The target was a surface-adhesin E family protein from Parasutterella sp.

Target sequence: MNPAIRGFNARQNATPAGSNVPMPIFIPPIIAGHNTIQVTNDMYLIKTGMRKQGDKLQFWTLQNHSYTPDSKSAKVQFSVDCLARIYSPIALVTYPELDGKGKQIKSTTFDPKFRPIREKSAMDRLHELLCPKPKN

Starting nanobody, numbered sequentially along the chain: QVQLQESGGGLVQAGGSLRLSCAASGYGIIIEDEGWYRQAPGKEREFVAAIINDEKLKYADSVKGRFTISRDNAKNTVYLQMNSLKPEDTAVYYCAASGFGSTTFPYWGQGTQVTVSS

The two are predicted to dock like this:
Amino acid sequence: MNPAIRGFNARQNATPAGSNVPMPIFIPPIIAGHNTIQVTNDMYLIKTGMRKQGDKLQFWTLQNHSYTPDSKSAKVQFSVDCLARIYSPIALVTYPELDGKGKQIKSTTFDPKFRPIREKSAMDRLHELLCPKPKN
Amino acid sequence: QVQLQESGGGLVQAGGSLRLSCAASGYGIIIEDEGWYRQAPGKEREFVAAIINDEKLKYADSVKGRFTISRDNAKNTVYLQMNSLKPEDTAVYYCAASGFGSTTFPYWGQGTQVTVSS
């Protein structure tokens, strides 16, 4: 095992698992063929559970990615400021099977820390899909 | 399918400089962390430098003060500026990318050779 790889993976200021006093979060289910839009080969927008919080749009994605060695997919909630083109992850929920299937492994929330939306990224595609275009 | 492509490797004399680039293309998950690793012949791959959450920079002790990692978000490209190069910096350099908070790296480049002659 390469300890340097483990040592540089982001140690988010998320509430640690096992010491968490859970705040309930609503994690939208996947309703096959009904509530998702495929955005990339590995990522779907979950159309349900979207909400506006002030100037921020909050939404969930399903990402078919091993966030930990024991997971194959995750749901990640984001907050996006459409005009400022900044975003933050705000929740991460991992699953043992693709497509958010199986018993949830871990649920973590984060204080928002906004960063720019990168040009030609998966988040840029979500911004294009979800945010109104400015008039010129 | 994110693809990472390194460039900028080559042969350089000790004390010289090189800049490596890692351009990302295609679409996959939302990438938040990028890094550089290197592997010398007969040795295990080792960490060199990383950008975490678009802001926090980390370096291996062996390269601190000599190497600088940076990112151009408009070009979706990460750079490794390598100054004061030493023969022990000779290696294949790989870029890697991962999603936010991930402990695994799904995306790796093919590597670029850096050779530092004495």

All structures and binding outcomes here were computed, and none was tested by experiment.

## Step 1: I31H and T103Y

Ile31 in CDR1 only grazed the target's Tyr87 and Arg118, while Thr103 in CDR3 hydrogen-bonded to the target's Asn9 and Tyr67 backbone. The double mutant was predicted to bind far less avidly than the running best, then the starting design. No reliable pose emerged. A tyrosine ring may have disrupted the close backbone pairing, though the histidine could also have been responsible.

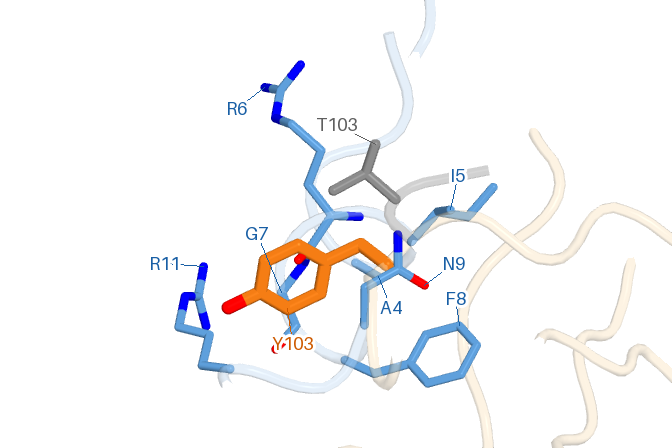
T103Y near the target's Phe8 and Asn9, overlaid on the earlier pose, with the old side chain gray, the new one orange and target residues blue. Each close-up shows one of several predicted models, with close polar atoms joined by dashes; the text goes by what most predictions agree on, which may be fewer bonds.

## Step 2: I29Q, I30H and N53Q

Ile29 lay against the target's Gln63 and His65. Ile30 sat among the target's Met43, Phe78, Tyr87, Ala122 and Met123, its backbone bonded to Gln63, and Asn53 in CDR2 brushed the target's Arg115. Swapping in these edits left a much weaker predicted binder, with no dependable placement. Putting polar groups into a largely hydrophobic contact was a likely cost.

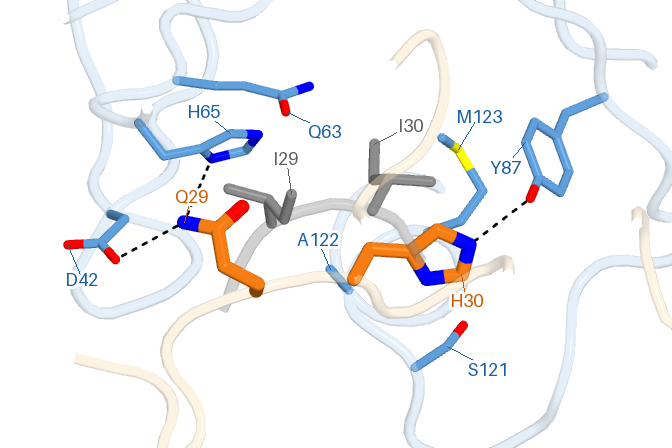
I30H and I29Q with the target's Gln63, His65, Tyr87 and Met123.

## Step 3: Y27A and E55Q

Tyr27 in CDR1 rested on the target's Thr40, Lys120, Ser121 and Arg125, and Glu55 in CDR2 formed a salt bridge with the target's Lys113. As a result of these edits, much predicted affinity was lost. Ala27 reached only Arg125, and Gln55 merely skimmed the target's Lys113 and Phe114. Losing the ring's broad coverage seemed the likelier cause, although the salt bridge vanished with it.

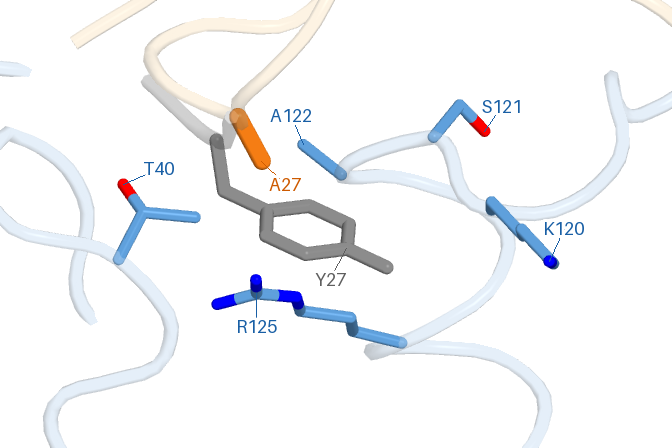
Y27A beside the target's Thr40, Lys120, Ser121 and Arg125.

## Step 4: F105S and P106R

In CDR3, Phe105 lightly touched the target's Phe8 and Asn9, and Pro106 leaned on the target's His65. Modelled binding with these edits worsened sharply, and the complex could not be placed with confidence. Removing an aromatic ring and a rigid proline together may have loosened the loop.

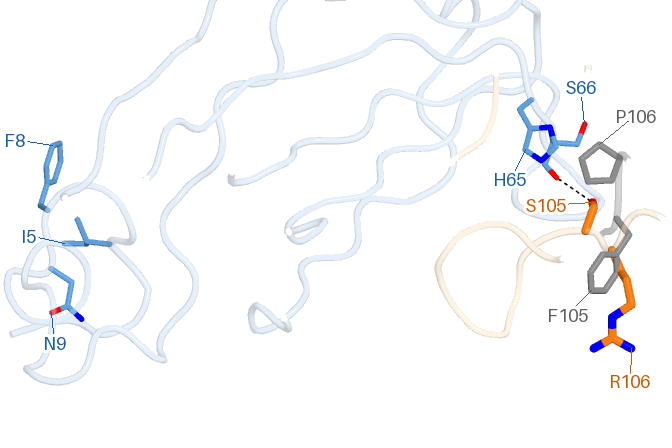
F105S and P106R near the target's Phe8, Asn9 and His65.

## Step 5: G26D, G28A and S102L

Gly26 was in slight contact with the target's Lys120, and the Gly28 backbone hydrogen-bonded to the target's Thr40. Ser102 lay against the target's Tyr67, bonding to its backbone and to His65. The predicted outcome for engagement of the target was a large loss, with no credible pose. Leucine lacks serine's hydroxyl, and replacing the glycines may have strained CDR1, but these effects could not be separated.

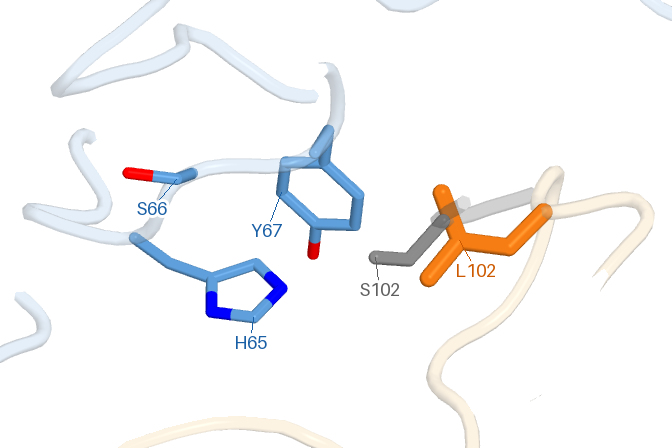
S102L beside the target's His65, Ser66 and Tyr67.

## Step 6: I30V, D33S and E55A

Ile30 occupied the hydrophobic patch around the target's Phe78, Asp33 had no lasting target contact, and Glu55 paired with the target's Lys113. This mutant was expected to bind more avidly than the running best, and all its edits were carried forward.

Val30 kept the backbone bond to the target's Gln63 and the contacts with Phe78, Tyr87 and Met123, but no longer reached Met43 or Ala122. Neither Ser33 nor Ala55 engaged the target steadily, while the binder's Trp108 newly met the target's Ile5. The contacts did not readily explain the gain, but they showed that the Lys113 salt bridge was dispensable here.

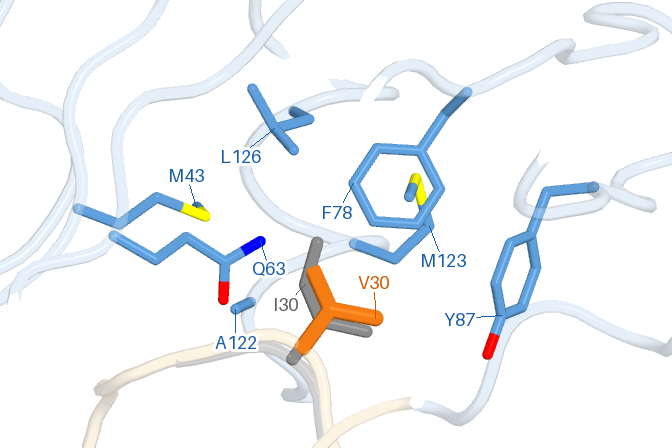
I30V among the target's Met43, Phe78, Tyr87 and Met123.

## Step 7: G28Q, S33A and S102T

Gly28 made its backbone bond to the target's Thr40, Ser33 had no steady partner, and Ser102 lay on the target's Tyr67 and bonded to its backbone. These swaps left the nanobody a far weaker binder in the prediction, without a trustworthy pose. Threonine retains a hydroxyl, so its branching or the loss of glycine's backbone freedom were plausible explanations.

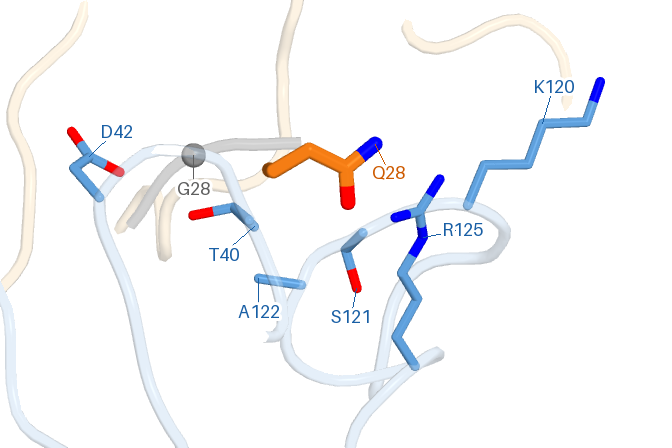
G28Q near the target's Thr40, Asp42 and Ala122.

## Step 8: I31W and E32V

The Ile31 backbone now hydrogen-bonded to the target's Arg118. Glu32 lay against the target's Tyr87, hydrogen-bonded to it and formed a salt bridge with Arg115. With these edits, computed affinity fell steeply, and no convincing complex formed. Valine could supply neither of glutamate's polar interactions, and tryptophan may have crowded the loop.

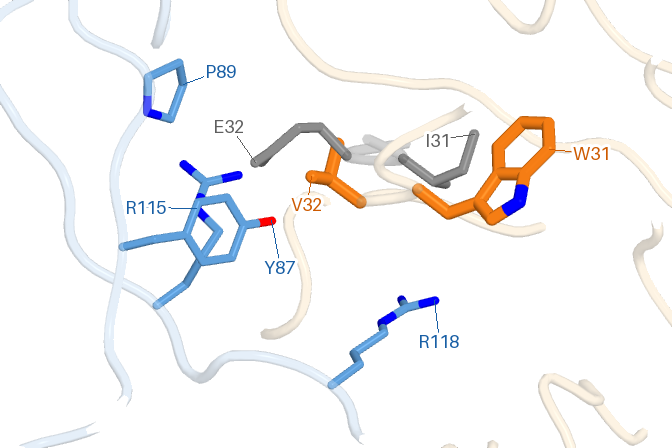
E32V and I31W with the target's Tyr87, Arg115 and Arg118.

## Step 9: I29E, N53D and G101F

Ile29 contacted the target's Gln63 and His65, Asn53 grazed the target's Arg115, and Gly101 in CDR3 skirted the target's Arg11, Tyr67 and Leu92. Predicted binding worsened greatly, leaving the pose unresolved. A charge at position 29, close to the target's acidic Asp42, may have been unfavorable, though the other edits could have contributed.

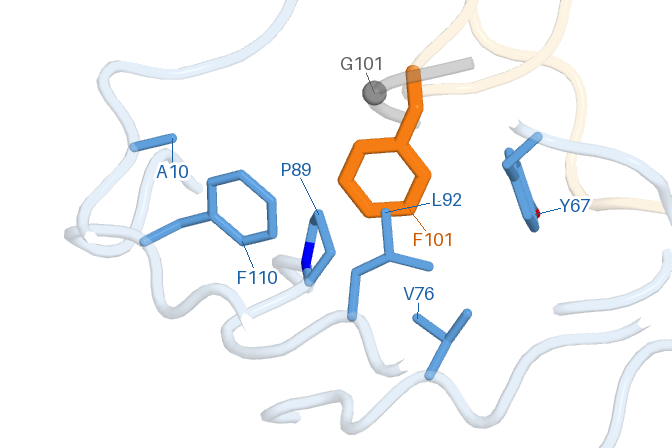
G101F near the target's Tyr67, Leu92 and Phe110.

## Step 10: G28N, G101S and F105L

Gly28 was bonded to the target's Thr40, Gly101 touched the target only lightly, and Phe105 now rested on the target's Phe8. The modelled outcome for target engagement was a loss.

The pose shifted. Asn28 kept the Thr40 bond and added a hydrogen bond and packing with the target's Asp42. Ser101 grazed the target's Leu92, and Leu105 left Phe8 to brush His65 and Ser66. The binder's Phe100 and Thr104 gained contact with the target's Tyr67, but Val30 lost its bond to Gln63, Asp54 its packing on Arg115 and Asn76 its packing on Arg118. The new contacts apparently did not repay the rearrangement.

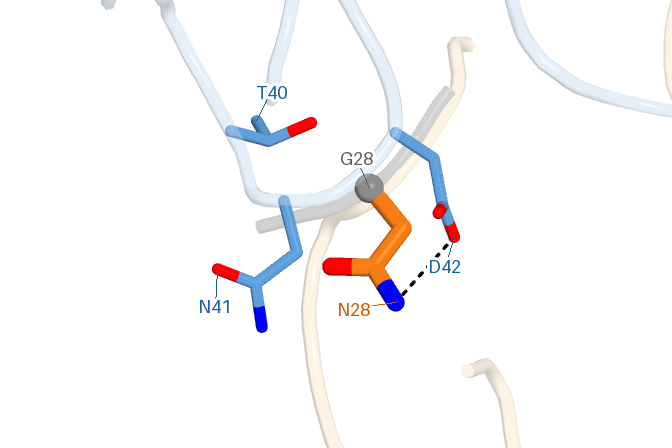
G28N beside the target's Thr40, Asn41 and Asp42.

## Step 11: I29L and D54Y

Ile29 lay against the target's Gln63 and His65. Asp54 in CDR2 touched the target's Arg115 and formed a salt bridge with Arg118. The double mutant was predicted to bind more avidly and became the running best.

In a shifted pose, Leu29 kept its partners and also reached the target's Asp42, while Tyr54 lay on Arg115 without the salt bridge. The binder's Val30 gained contact with the target's Met43, the Asn53 backbone bonded to Arg115, and framework Asn76 bonded to Arg118. Val30 lost its bond to Gln63, and the binder's Tyr37 and Arg71 stopped packing against the target's Ile5 and Arg118, respectively. Leucine's shape may have fitted better, and aromatic rings suit arginine's flat charged group, but neither edit was tested alone.

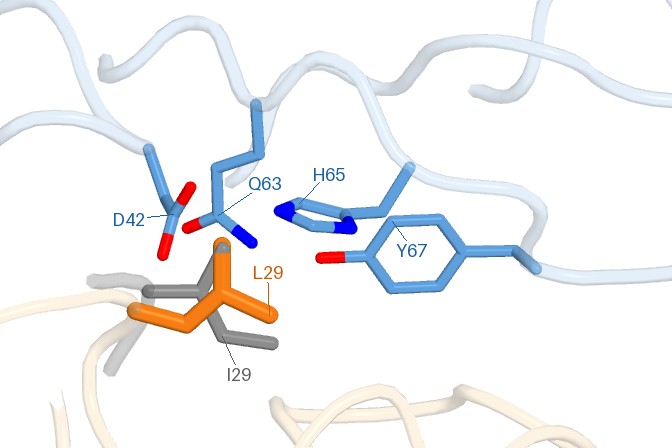
I29L with the target's Asp42, Gln63 and His65.

## Step 12: V30I, Y54W and S102F

Val30 nestled among the target's Met43, Phe78, Tyr87 and Met123, Tyr54 covered the target's Arg115, and Ser102 now bonded to the target's Ser66 backbone. Swapping in the larger residues gave a weaker predicted binder.

Ile30 added the target's Ala122, Trp54 extended to Pro116 and Arg118, and Phe102 lay against His65 and Tyr67 without the hydrogen bond. Wider contact did not help, perhaps because that bond mattered more or the bulkier residues fitted less comfortably.

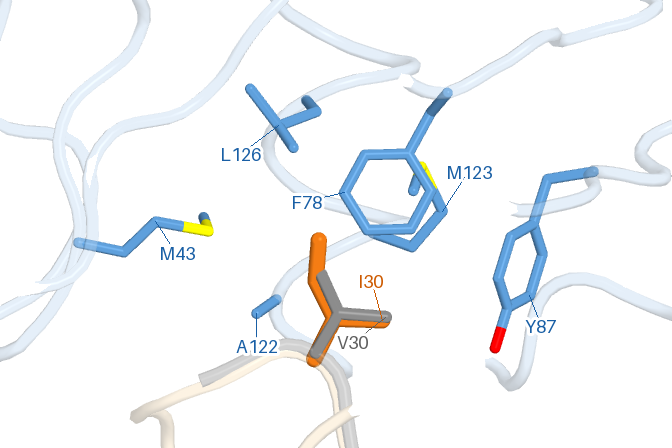
V30I among the target's Met43, Phe78, Ala122 and Met123.

## Step 13: Y27V, E32K and Y54F

Tyr27 spanned the target's Thr40, Lys120, Ser121 and Arg125, Glu32 engaged the target's Tyr87 and Arg115, and Tyr54 also lay on Arg115. These edits cost a great deal of predicted affinity, and no reliable pose remained. Lysine would be expected to repel Arg115, and valine, like alanine earlier, was probably too small to replace the ring at position 27.

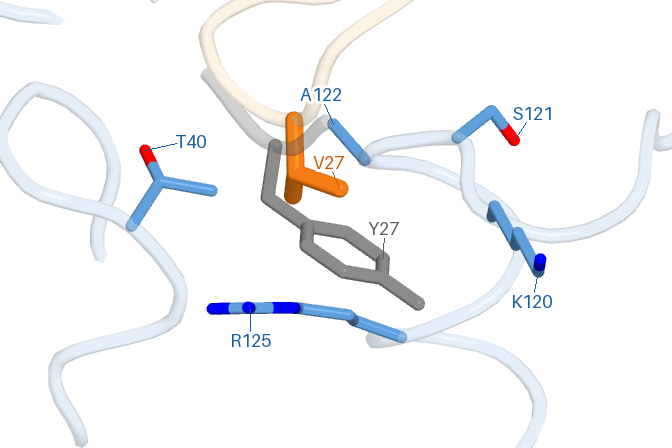
Y27V near the target's Thr40, Lys120, Ser121 and Arg125.

## Step 14: I31M and F100P

Ile31 again only brushed the target's Tyr87 and Arg118, while Phe100 in CDR3 pressed against the target's Pro89 and Phe110. Computed binding worsened severely, with no dependable placement. Proline removes the aromatic surface and constrains the backbone, which made it the stronger suspect, though methionine was not cleared.

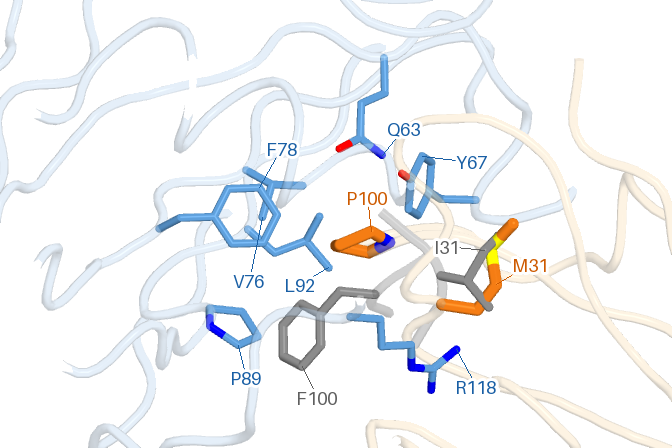
F100P and I31M overlaid on the earlier pose, near the target's Phe78, Pro89 and Arg118.

## Step 15: S102D and Y107M

Ser102 hydrogen-bonded to the target's Ser66 backbone, and Tyr107 in CDR3 to the target's Asp42. The predicted outcome for engagement was a heavy loss, and the pose was uncertain. Both edits removed a hydroxyl donor, which neither aspartate nor methionine could be expected to replace.

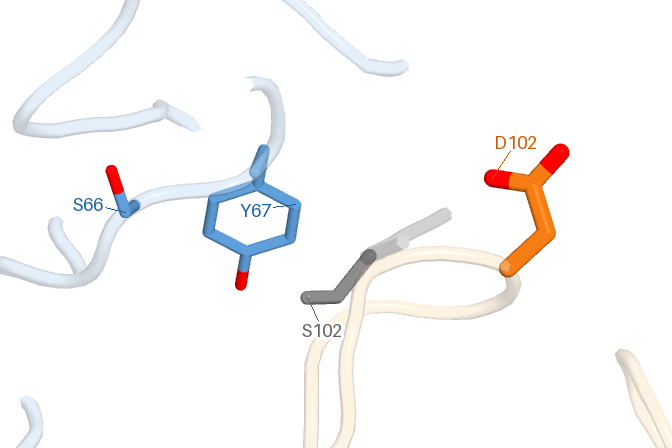
S102D overlaid on the earlier pose, beside the target's Ser66 and Tyr67.

## Step 16: L29V and F100M

Leu29 contacted the target's Asp42, Gln63 and His65, and Phe100 the target's Pro89 and Phe110. The mutant was expected to bind far less avidly than the running best, and it yielded no credible pose. Both replacements were hydrophobic, suggesting that leucine's reach, phenylalanine's flat ring or both mattered beyond hydrophobicity alone.

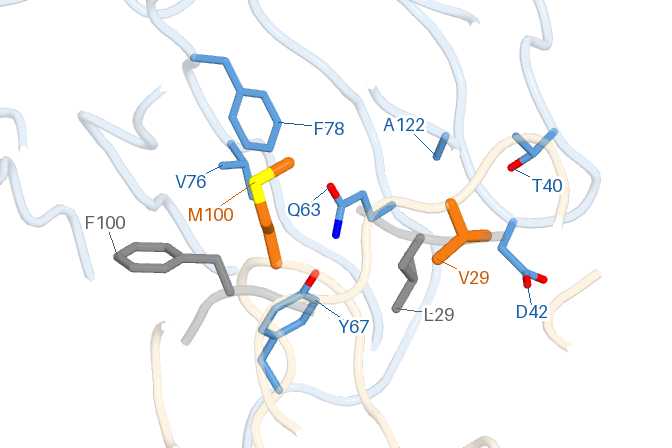
F100M and L29V near the target's Asp42, Gln63, Val76 and Phe78.

## Step 17: Y54D, G101F and T104G

Tyr54 lay on the target's Arg115, Gly101 grazed the target's Tyr67 and Leu92, and Thr104 bonded to the target's Ser66 backbone. Swapping in these edits left a much weaker predicted binder.

Asp54 kept contact with Arg115 and restored the salt bridge to the target's Arg118, and Phe101 settled against Leu92 and Phe110, but Gly104 made no lasting contact. The gains may have been outweighed by the loss of the Tyr54 ring or by a looser CDR3 lacking its Thr104 bond.

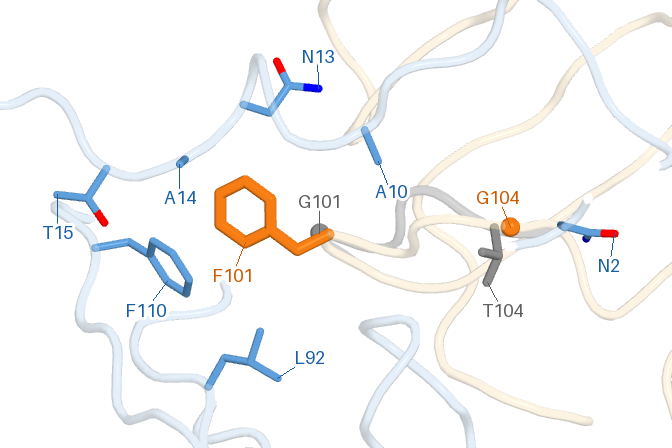
G101F and T104G near the target's Leu92 and Phe110, with the old binder overlaid on the new pose.

## The best design and what the target favored

The best design came from step 11 and carried I29L, I30V, D33S, D54Y and E55A. It was predicted to bind far better than the start, with a confidently modelled interface.

Final sequence: QVQLQESGGGLVQAGGSLRLSCAASGYGLVIESEGWYRQAPGKEREFVAAIINYAKLKYADSVKGRFTISRDNAKNTVYLQMNSLKPEDTAVYYCAASGFGSTTFPYWGQGTQVTVSS

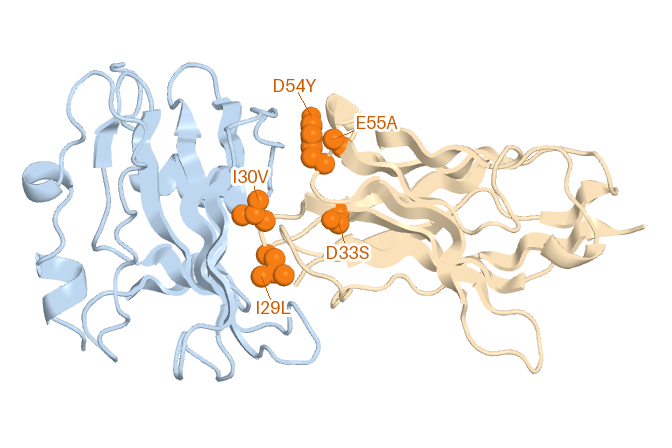
The whole final complex, with the target pale blue, the binder pale orange and side chains differing from the start as orange spheres.

Because edits always came in groups, the preferences at single positions remained inferences. In CDR1, the predictions favored a broad aromatic at 27 against the target's Lys120 and Arg125, and glycine at 28 bonded to Thr40. They favored leucine at 29 beside the target's Gln63 and His65, and a compact hydrophobic residue at 30 in the Met43, Phe78, Tyr87 and Met123 patch.

The target's Arg115 and Arg118 were best served by acidic Glu32 and Glu34, with Tyr54 lying on Arg115 and hydrogen bonds from the Asn53 backbone and Asn76. Salt bridges from binder positions 54 and 55 were expendable.

In CDR3, the predictions favored Phe100 against the target's Pro89 and Phe110, followed by glycine and the small hydroxyl residues Ser102, Thr103 and Thr104 along the target's Ser66 and Tyr67 backbone. The best design also kept Pro106 on the target's His65 and Tyr107 bonded to Asp42.

The predictions argued against polar residues at 29 and 30, removing the acid at 32, giving up the rings at 27 and 100, and replacing Gly28 or Ser102. Added bulk did not pay simply because it touched more of the target.